Biochemist: The target is a UPF0033 domain-containing protein from Sulfolobaceae.

Target sequence: MKVIKTNEVCPVVILKVMREWRTVSGEEELMVRTPWEAVTQELEKWCNETGNQYLGYTKENGEFVIRLKLRR

Starting nanobody, numbered sequentially along the chain: EVQLVESGGGVVQPGRSLRLSCAASGFKLIMFFMHWVRQAPGKGLEWIGNILIRFLINYNPSLKSLVTISRDDSTNTLYLQMNSLRAEDTAIYYCAKDDGFDLDPGSIENFDYWGKGTLVTVSS

Computed backbone of the complex, before any changes:
Amino acid sequence: MKVIKTNEVCPVVILKVMREWRTVSGEEELMVRTPWEAVTQELEKWCNETGNQYLGYTKENGEFVIRLKLRR
Amino acid sequence: EVQLVESGGGVVQPGRSLRLSCAASGFKLIMFFMHWVRQAPGKGLEWIGNILIRFLINYNPSLKSLVTISRDDSTNTLYLQMNSLRAEDTAIYYCAKDDGFDLDPGSIENFDYWGKGTLVTVSS
């Protein structure tokens, strides 16, 4: 399982997730760690549009820990 | 093999609307920034806008009120809707694939595949 830890704004985070998506050959779980609550909402929208699965998030030590399942 | 085929061009009267299509094969549109670019006779390339996903679409500010970019994922087709056409919109219109990760289009040189273009002529 790959982990993206970033303090970048939502559009940059989406691009990083899409870079990982291009490398997936089946299914892969991806974790995103971010201080920004807005990223949780934007990644859910991204999953809904792309057909990837949004697994939700937890909050740990001031971070949002988001889990996605990427599928090609 | 990656291919991009534009269609929908032709001769139209000023004030009319026109929708251009870009059929893509060899890749899924939703995985890349896709761009529309035009070139008027005797002028350089003018970037119109791009789309990555439906909530991440960018436009050239000077054209934003005139154009809309959209995508049909079921047919893997990119669209450019143009409204209130004027003579200055006469150009060859290209779609292009960008395999980069930059939010700012920056350089057209990063576009790795281009269609052959479709001619739009706006004349009275």

Structural biologist: Every structure and binding outcome here is computed, not measured.

Biochemist: Can the nanobody's p.Asp99Lys, p.Leu103Tyr variant out-bind its parent, the starting design?

Structural biologist: No, it is predicted to fall short, with no reliable pose. In the parent's CDR3, Asp99 makes a backbone hydrogen bond to target Arg22, and Leu103 rests on target Pro11 and Leu15. Lysine may repel the arginine, or tyrosine may crowd that nonpolar patch.

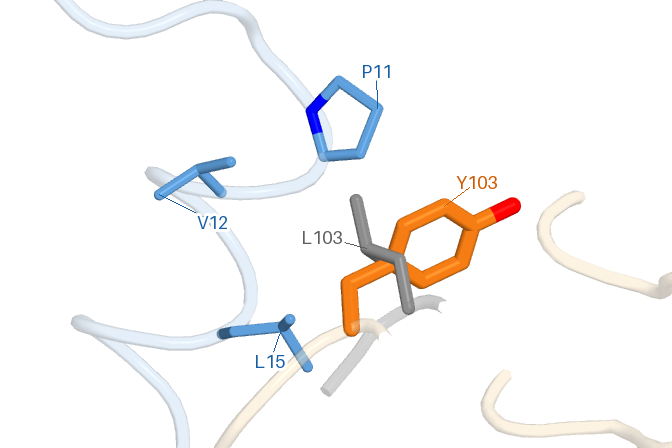
Mutation p.Leu103Tyr overlaid on the parent's pose near target Pro11 and Leu15, with the old side chain gray, the new orange and target residues blue. Here and below, any dashes link polar atoms that lie close in one sampled model; a bond that most other predictions lack is treated as absent in the text.

Biochemist: Would p.Phe55Ile, p.Phe101Glu and p.Asp102Phe be preferred over the parent?

Structural biologist: No, the parent is expected to bind better. Its CDR2 Phe55 lies against target Ile14, Lys45 and Trp46, Phe101 meets target Arg19 and Arg22, and Asp102 grazes target Leu15. The variant's placement is uncertain, but removing both rings plausibly costs packing.

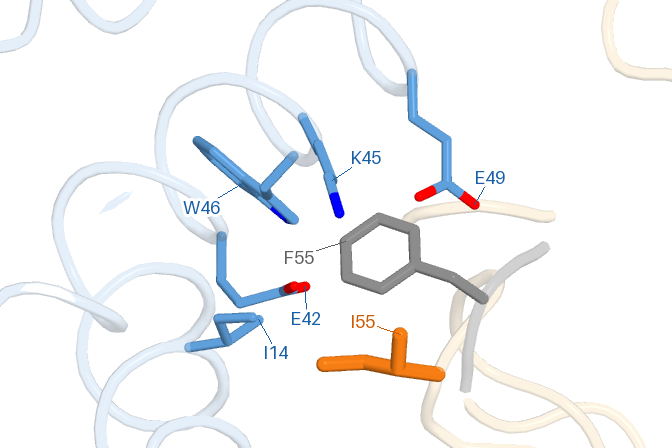
Mutation p.Phe55Ile near target Ile14, Lys45 and Trp46.

Biochemist: Where does p.Phe32Tyr land relative to the parent?

Structural biologist: On par in the predictions, so the parent stays. Either CDR1 ring sits against target Arg22, and the hydroxyl appears to add little.

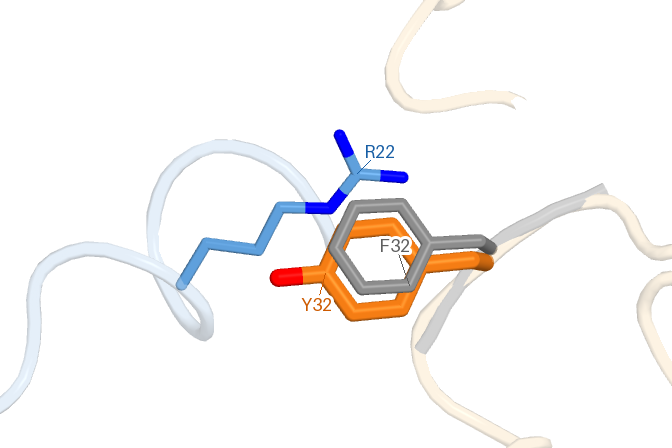
Mutation p.Phe32Tyr beside target Arg22.

Biochemist: If we combine p.Phe32Tyr with p.Phe55Lys, do we lose affinity?

Structural biologist: No, predicted affinity is kept, and so is the parent. Tyr32 still meets target Arg22, while Lys55 trades the ring's packing for a salt bridge to target Glu42, which may compensate.

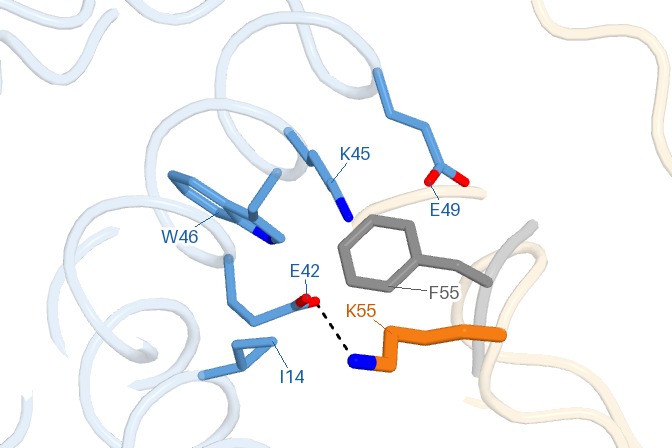
Mutation p.Phe55Lys near target Glu42 and Trp46.

Biochemist: Would p.Leu52Glu, p.Gly100Ala and p.Asp102His disrupt binding?

Structural biologist: Yes, modelled binding is severely disrupted, leaving no trustworthy pose. The parent's Leu52 covers target Leu15 and Met18, whereas its Gly100 and Asp102 only brush the target. A charge on that hydrophobic surface is a likely culprit, though not isolated.

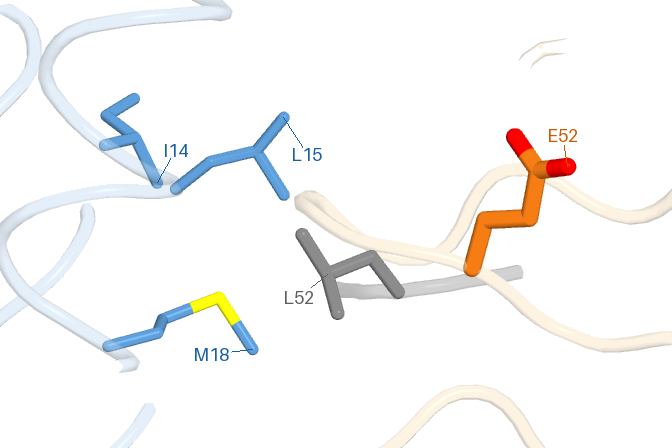
Mutation p.Leu52Glu near target Leu15 and Met18.

Biochemist: Can the p.Ile30Leu, p.Phe32Val, p.Arg54Thr variant out-bind the parent?

Structural biologist: No, it is predicted to fall far short. In the parent, Ile30 touches target Glu49 and Thr50, Phe32 meets target Arg22, and Arg54 forms a salt bridge with target Glu49. Without a dependable variant pose, the cause stays open.

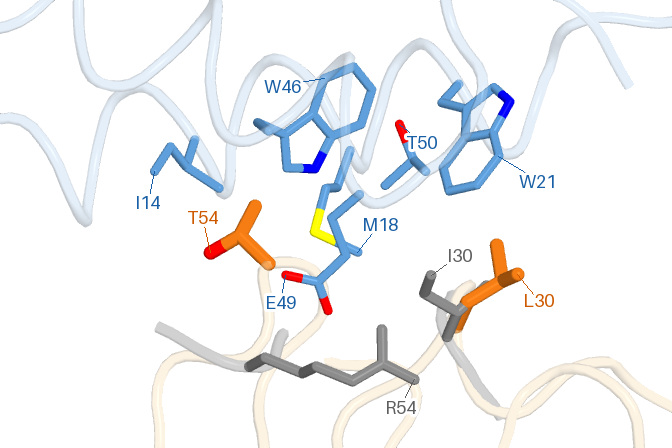
Mutations p.Ile30Leu and p.Arg54Thr overlaid on the parent's pose near target Glu49 and Thr50.

Biochemist: Would p.Leu103Asp alone be preferred?

Structural biologist: No, the parent binds better in the model, and the variant cannot be placed reliably. Target Pro11 and Leu15 suit leucine but presumably offer a carboxylate nothing in return for shedding water.

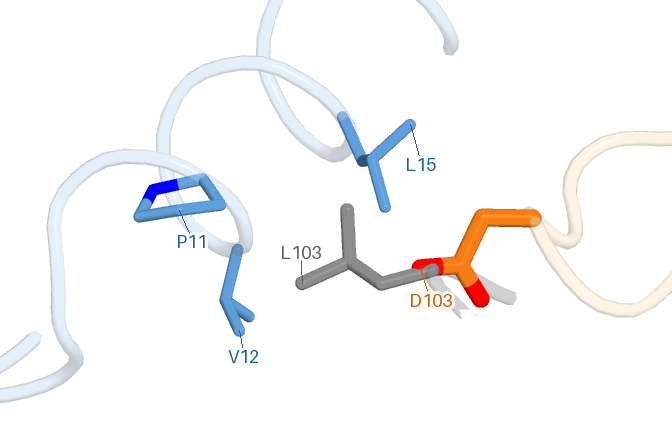
Mutation p.Leu103Asp near target Pro11, Val12 and Leu15.

Biochemist: Where does p.Arg54Ser land?

Structural biologist: Above the parent in predicted binding, so it takes over. Serine gives up the salt bridge to target Glu49 but keeps the backbone hydrogen bond and adds another hydrogen bond there. Binder Leu56 also gains target Pro11. A small side chain may let CDR2 settle better.

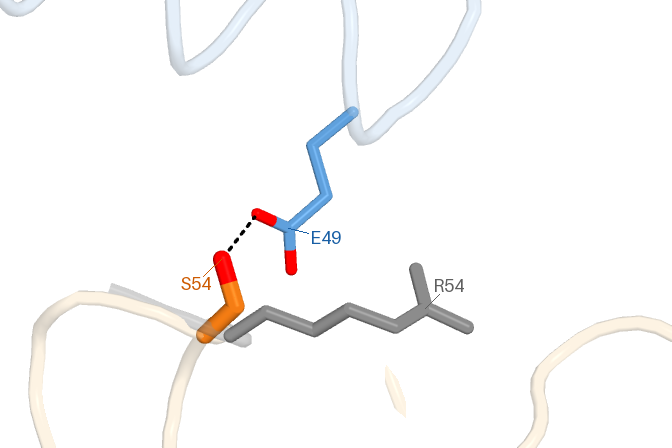
Mutation p.Arg54Ser beside target Glu49.

Biochemist: If we make p.Phe55Trp on this new parent, do we lose affinity?

Structural biologist: No, computed affinity holds level, and the parent stays. The indole hydrogen-bonds to target Glu42 and extends the packing to target Glu49, without an evident net benefit.

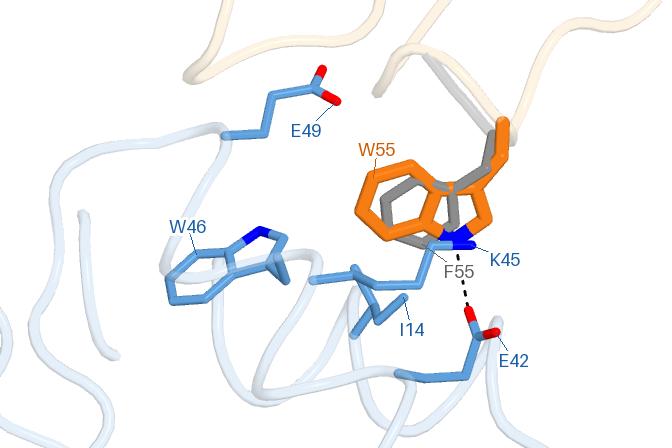
Mutation p.Phe55Trp near target Glu42, Trp46 and Glu49.

Biochemist: Would p.Leu52Tyr, p.Phe55Tyr and p.Leu103Ile disrupt binding?

Structural biologist: No, modelled binding looks undisturbed, though none is adopted. Tyr52 hydrogen-bonds to target Trp46, and Tyr55 to the target's backbone at Glu42 and Trp46. Lost packing may offset this, as Ile103 releases target Pro11 and binder Ile53 releases target Ile14.

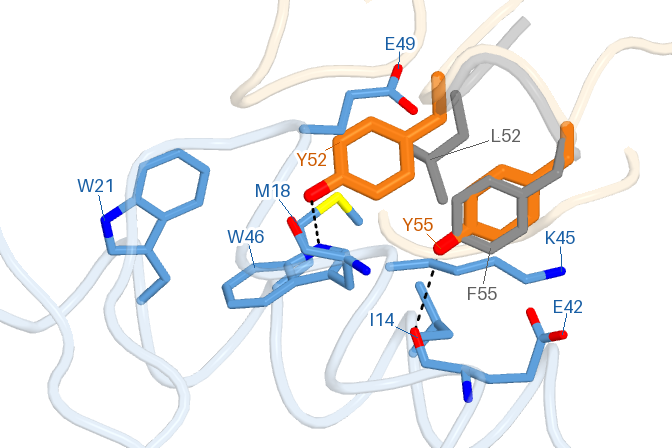
Mutations p.Phe55Tyr and p.Leu52Tyr near target Met18, Glu42 and Trp46.

Biochemist: Can the p.Ile30Asn, p.Phe55His, p.Phe101Asp variant out-bind the parent?

Structural biologist: No, its predicted binding is far weaker, with no credible pose. The parent's Ile30 reaches target Trp21, and Phe101 spans target Leu15, Met18, Arg19 and Arg22. Making these and Phe55 more polar probably sacrifices too much hydrophobic contact.

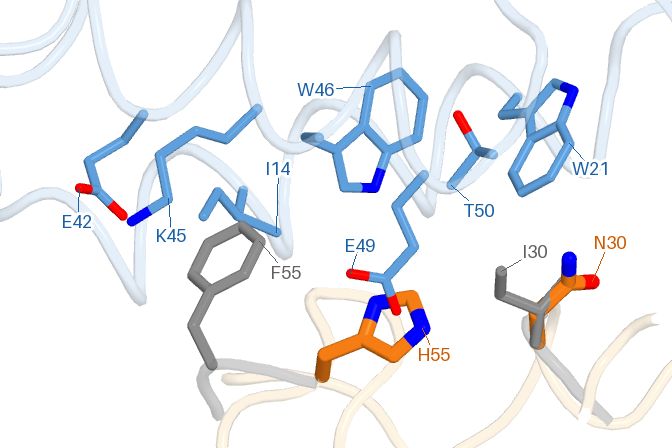
Mutations p.Phe55His and p.Ile30Asn overlaid on the parent's pose near target Trp21 and Trp46.

Biochemist: Would p.Leu52Pro, p.Asp102Leu and p.Leu103Phe be preferred?

Structural biologist: No, the predictions favor the parent. Pro52 merely skims target Met18, Leu102 skims target Leu15, and Phe103 finds no lasting contact. Losing the original leucines' packing seems to outweigh binder Phe33 gaining target Met18.

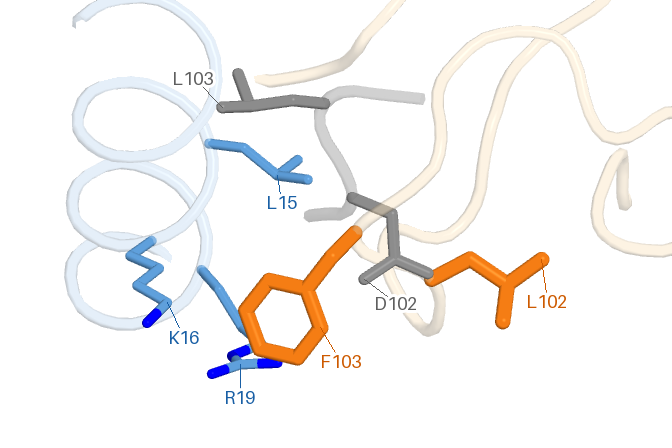
Mutations p.Leu103Phe and p.Asp102Leu near target Leu15 and Arg19, with the parent overlaid on the variant's pose.

Biochemist: Where does p.Ser54Gln land?

Structural biologist: Below the parent, by prediction. Glutamine keeps the backbone hydrogen bond to target Glu49 but lacks serine's additional one, and binder Leu52 loses target Leu15. Like arginine, it may be too long here.

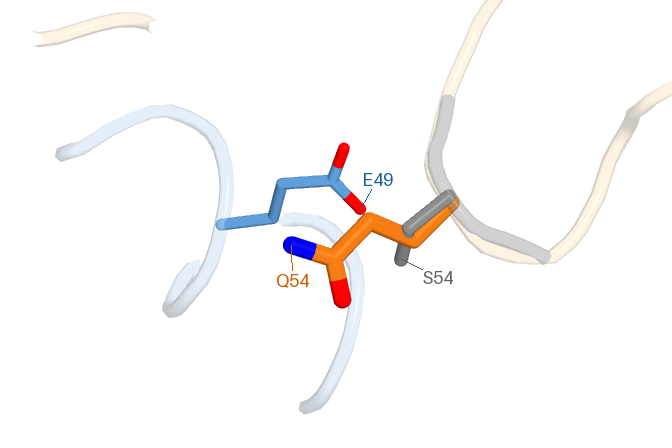
Mutation p.Ser54Gln beside target Glu49.

Biochemist: If we make p.Met31Val, p.Phe32Gln and p.Asp102Trp, do we lose affinity?

Structural biologist: Yes, predicted affinity falls sharply, and the pose is unresolved. The parent's Met31 nestles against target Trp21, Arg22 and Arg72. Shortening it and removing the neighboring ring could undermine CDR1, though tryptophan replacing the unengaged Asp102 may also hurt.

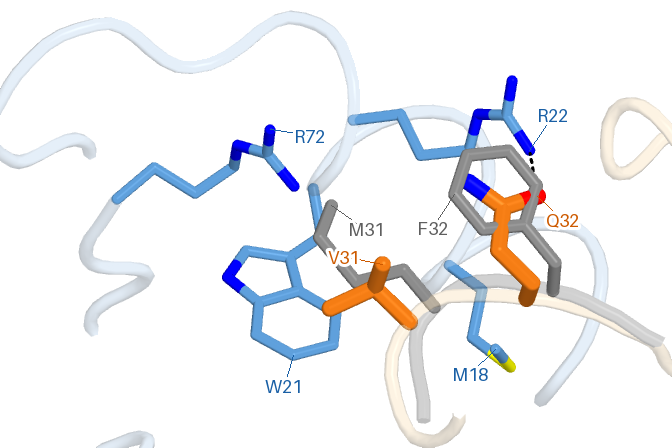
Mutations p.Met31Val and p.Phe32Gln near target Trp21, Arg22 and Arg72.

Biochemist: Would p.Lys28Arg, p.Ile53Thr and p.Phe101Leu disrupt binding?

Structural biologist: No, they enhance modelled binding and carry forward together. Arg28 newly hydrogen-bonds to the backbone of target Thr50. Leu101 keeps the ring's partners and adds a backbone hydrogen bond to target Arg19. Binder Asp99 and Asp102 gain salt bridges to target Arg22 and Arg19, respectively. These gains apparently outweigh Thr53 surrendering most of isoleucine's packing.

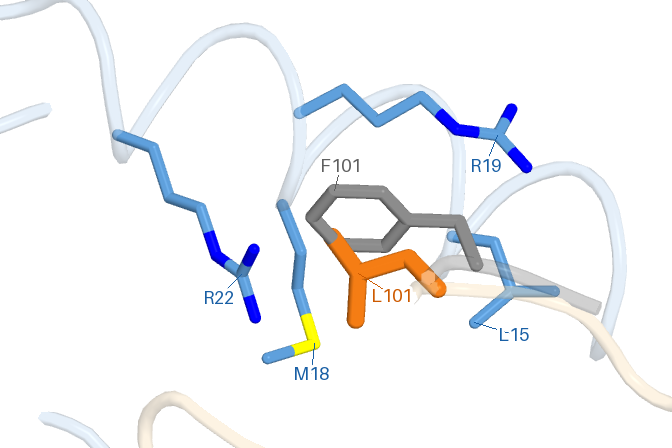
Mutation p.Phe101Leu near target Leu15, Met18, Arg19 and Arg22.

Biochemist: Can p.Phe32Trp with p.Asp99Arg out-bind that parent?

Structural biologist: No, it is expected to fall short. Trp32 still meets target Arg22, but Arg99 loses aspartate's hydrogen bond and salt bridge there, and binder Leu101 loses some packing. As with lysine in the first trial, charge repulsion is plausible.

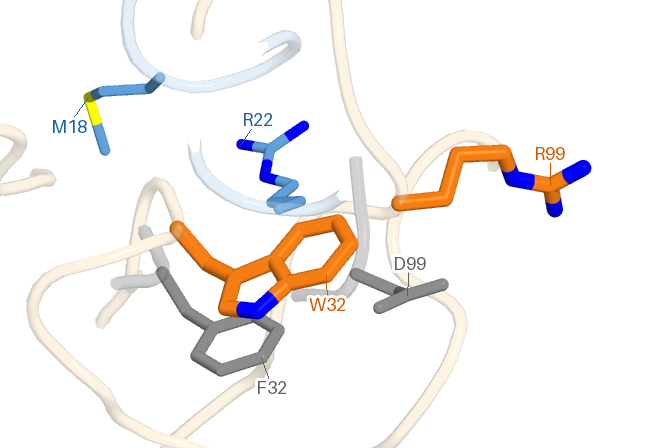
Mutations p.Phe32Trp and p.Asp99Arg near target Met18 and Arg22.

Biochemist: Would p.Phe55Trp be preferred in this background?

Structural biologist: No, the parent's computed binding is better. Tryptophan again hydrogen-bonds to target Glu42 but now leaves target Ile14, while binder Arg28 and Leu101 lose their hydrogen bonds. Its effect seems to depend on the surrounding residues.

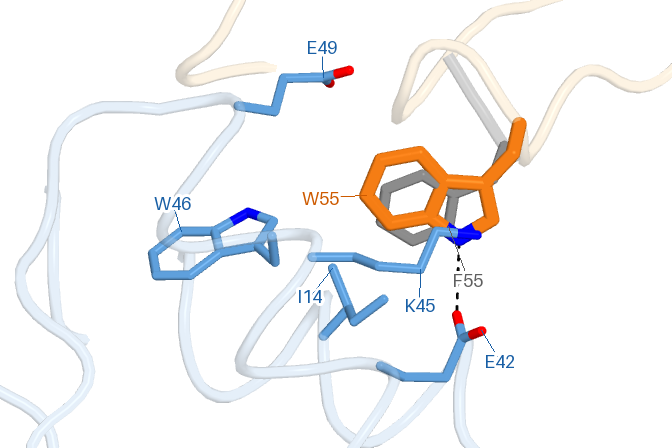
Mutation p.Phe55Trp near target Ile14, Glu42 and Trp46.

Biochemist: Where does p.Phe32Tyr with p.Asp98Glu land?

Structural biologist: Above the parent in the predictions, so both mutations are kept. The contacts don't explain why: Tyr32 stays on target Arg22, Glu98 lacks even aspartate's faint touch there, and binder Asp99 loses its salt bridge.

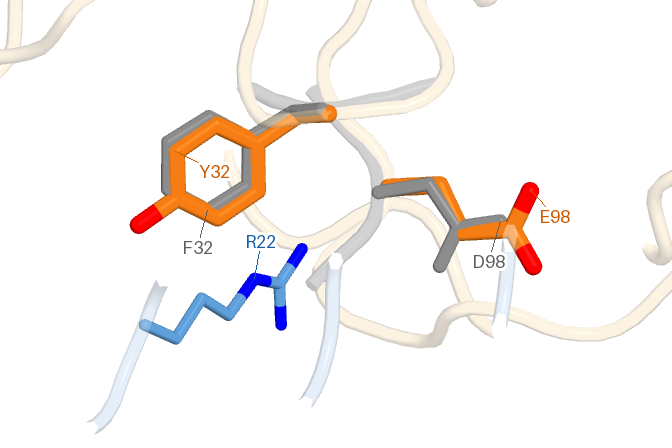
Mutations p.Phe32Tyr and p.Asp98Glu with target Arg22.

Biochemist: If we add p.Phe33Ile, p.Leu52Ile and p.Phe55Trp, do we lose affinity?

Structural biologist: No, we gain predicted affinity, and all three are adopted. Ile33 retains target Leu15, and Ile52 retains target Leu15 and Met18. Trp55 hydrogen-bonds to target Glu42 and lies along target Lys45, Trp46 and Glu49, although binder Leu101 loses contacts. The isoleucines may help accommodate tryptophan, but this trial cannot assign individual credit.

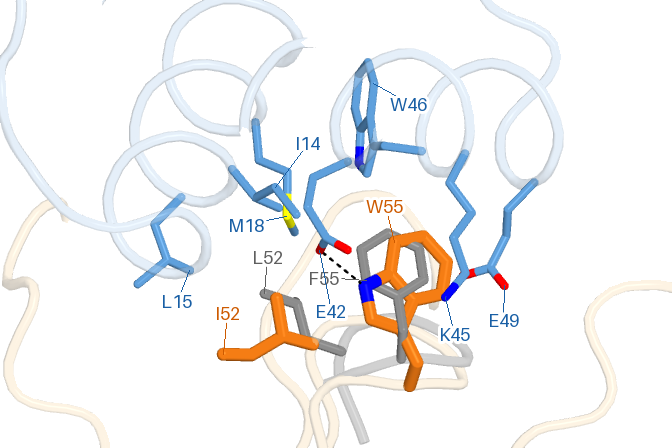
Mutations p.Phe55Trp and p.Leu52Ile near target Leu15, Met18, Glu42 and Trp46.

Biochemist: Which design is best overall?

Structural biologist: That last variant, predicted to bind far better than the start: EVQLVESGGGVVQPGRSLRLSCAASGFRLIMYIMHWVRQAPGKGLEWIGNIITSWLINYNPSLKSLVTISRDDSTNTLYLQMNSLRAEDTAIYYCAKEDGLDLDPGSIENFDYWGKGTLVTVSS

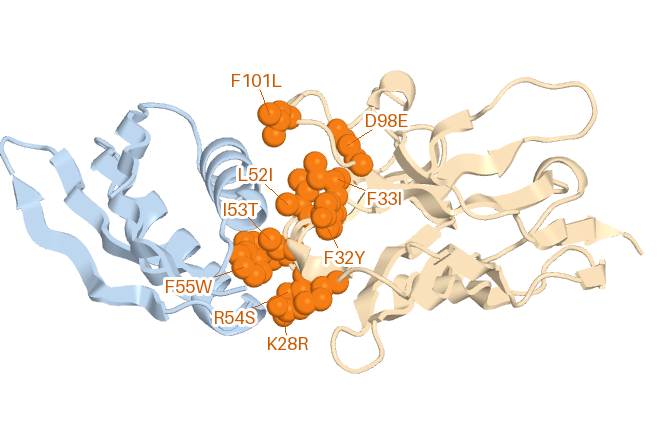
The final complex, with the target pale blue, the binder pale orange and side chains changed from the start as orange spheres.

Biochemist: What does this target want from a binder?

Structural biologist: The predictions favor hydrophobic residues at binder positions 33, 52, 56 and 103, covering the target's Pro11, Leu15 and Met18 patch. In CDR1 they favor keeping Ile30, Met31 and phenylalanine or tyrosine at 32, around target Trp21 and Arg22. Leucine or phenylalanine at 101 suits target Arg19.

Target Glu49 pairs with the binder's framework Arg71 and prefers small, hydrogen-bonding serine at binder position 54 over arginine or glutamine. Position 55 accepts a ring against target Trp46 or lysine toward target Glu42, with tryptophan's value depending on context.

The predictions disfavor aspartate at binder position 103. Less certainly, because those mutations came in groups, they also argue against acids at 52 and 101, proline at 52, positive charge at 99, and trimming CDR1's packing residues.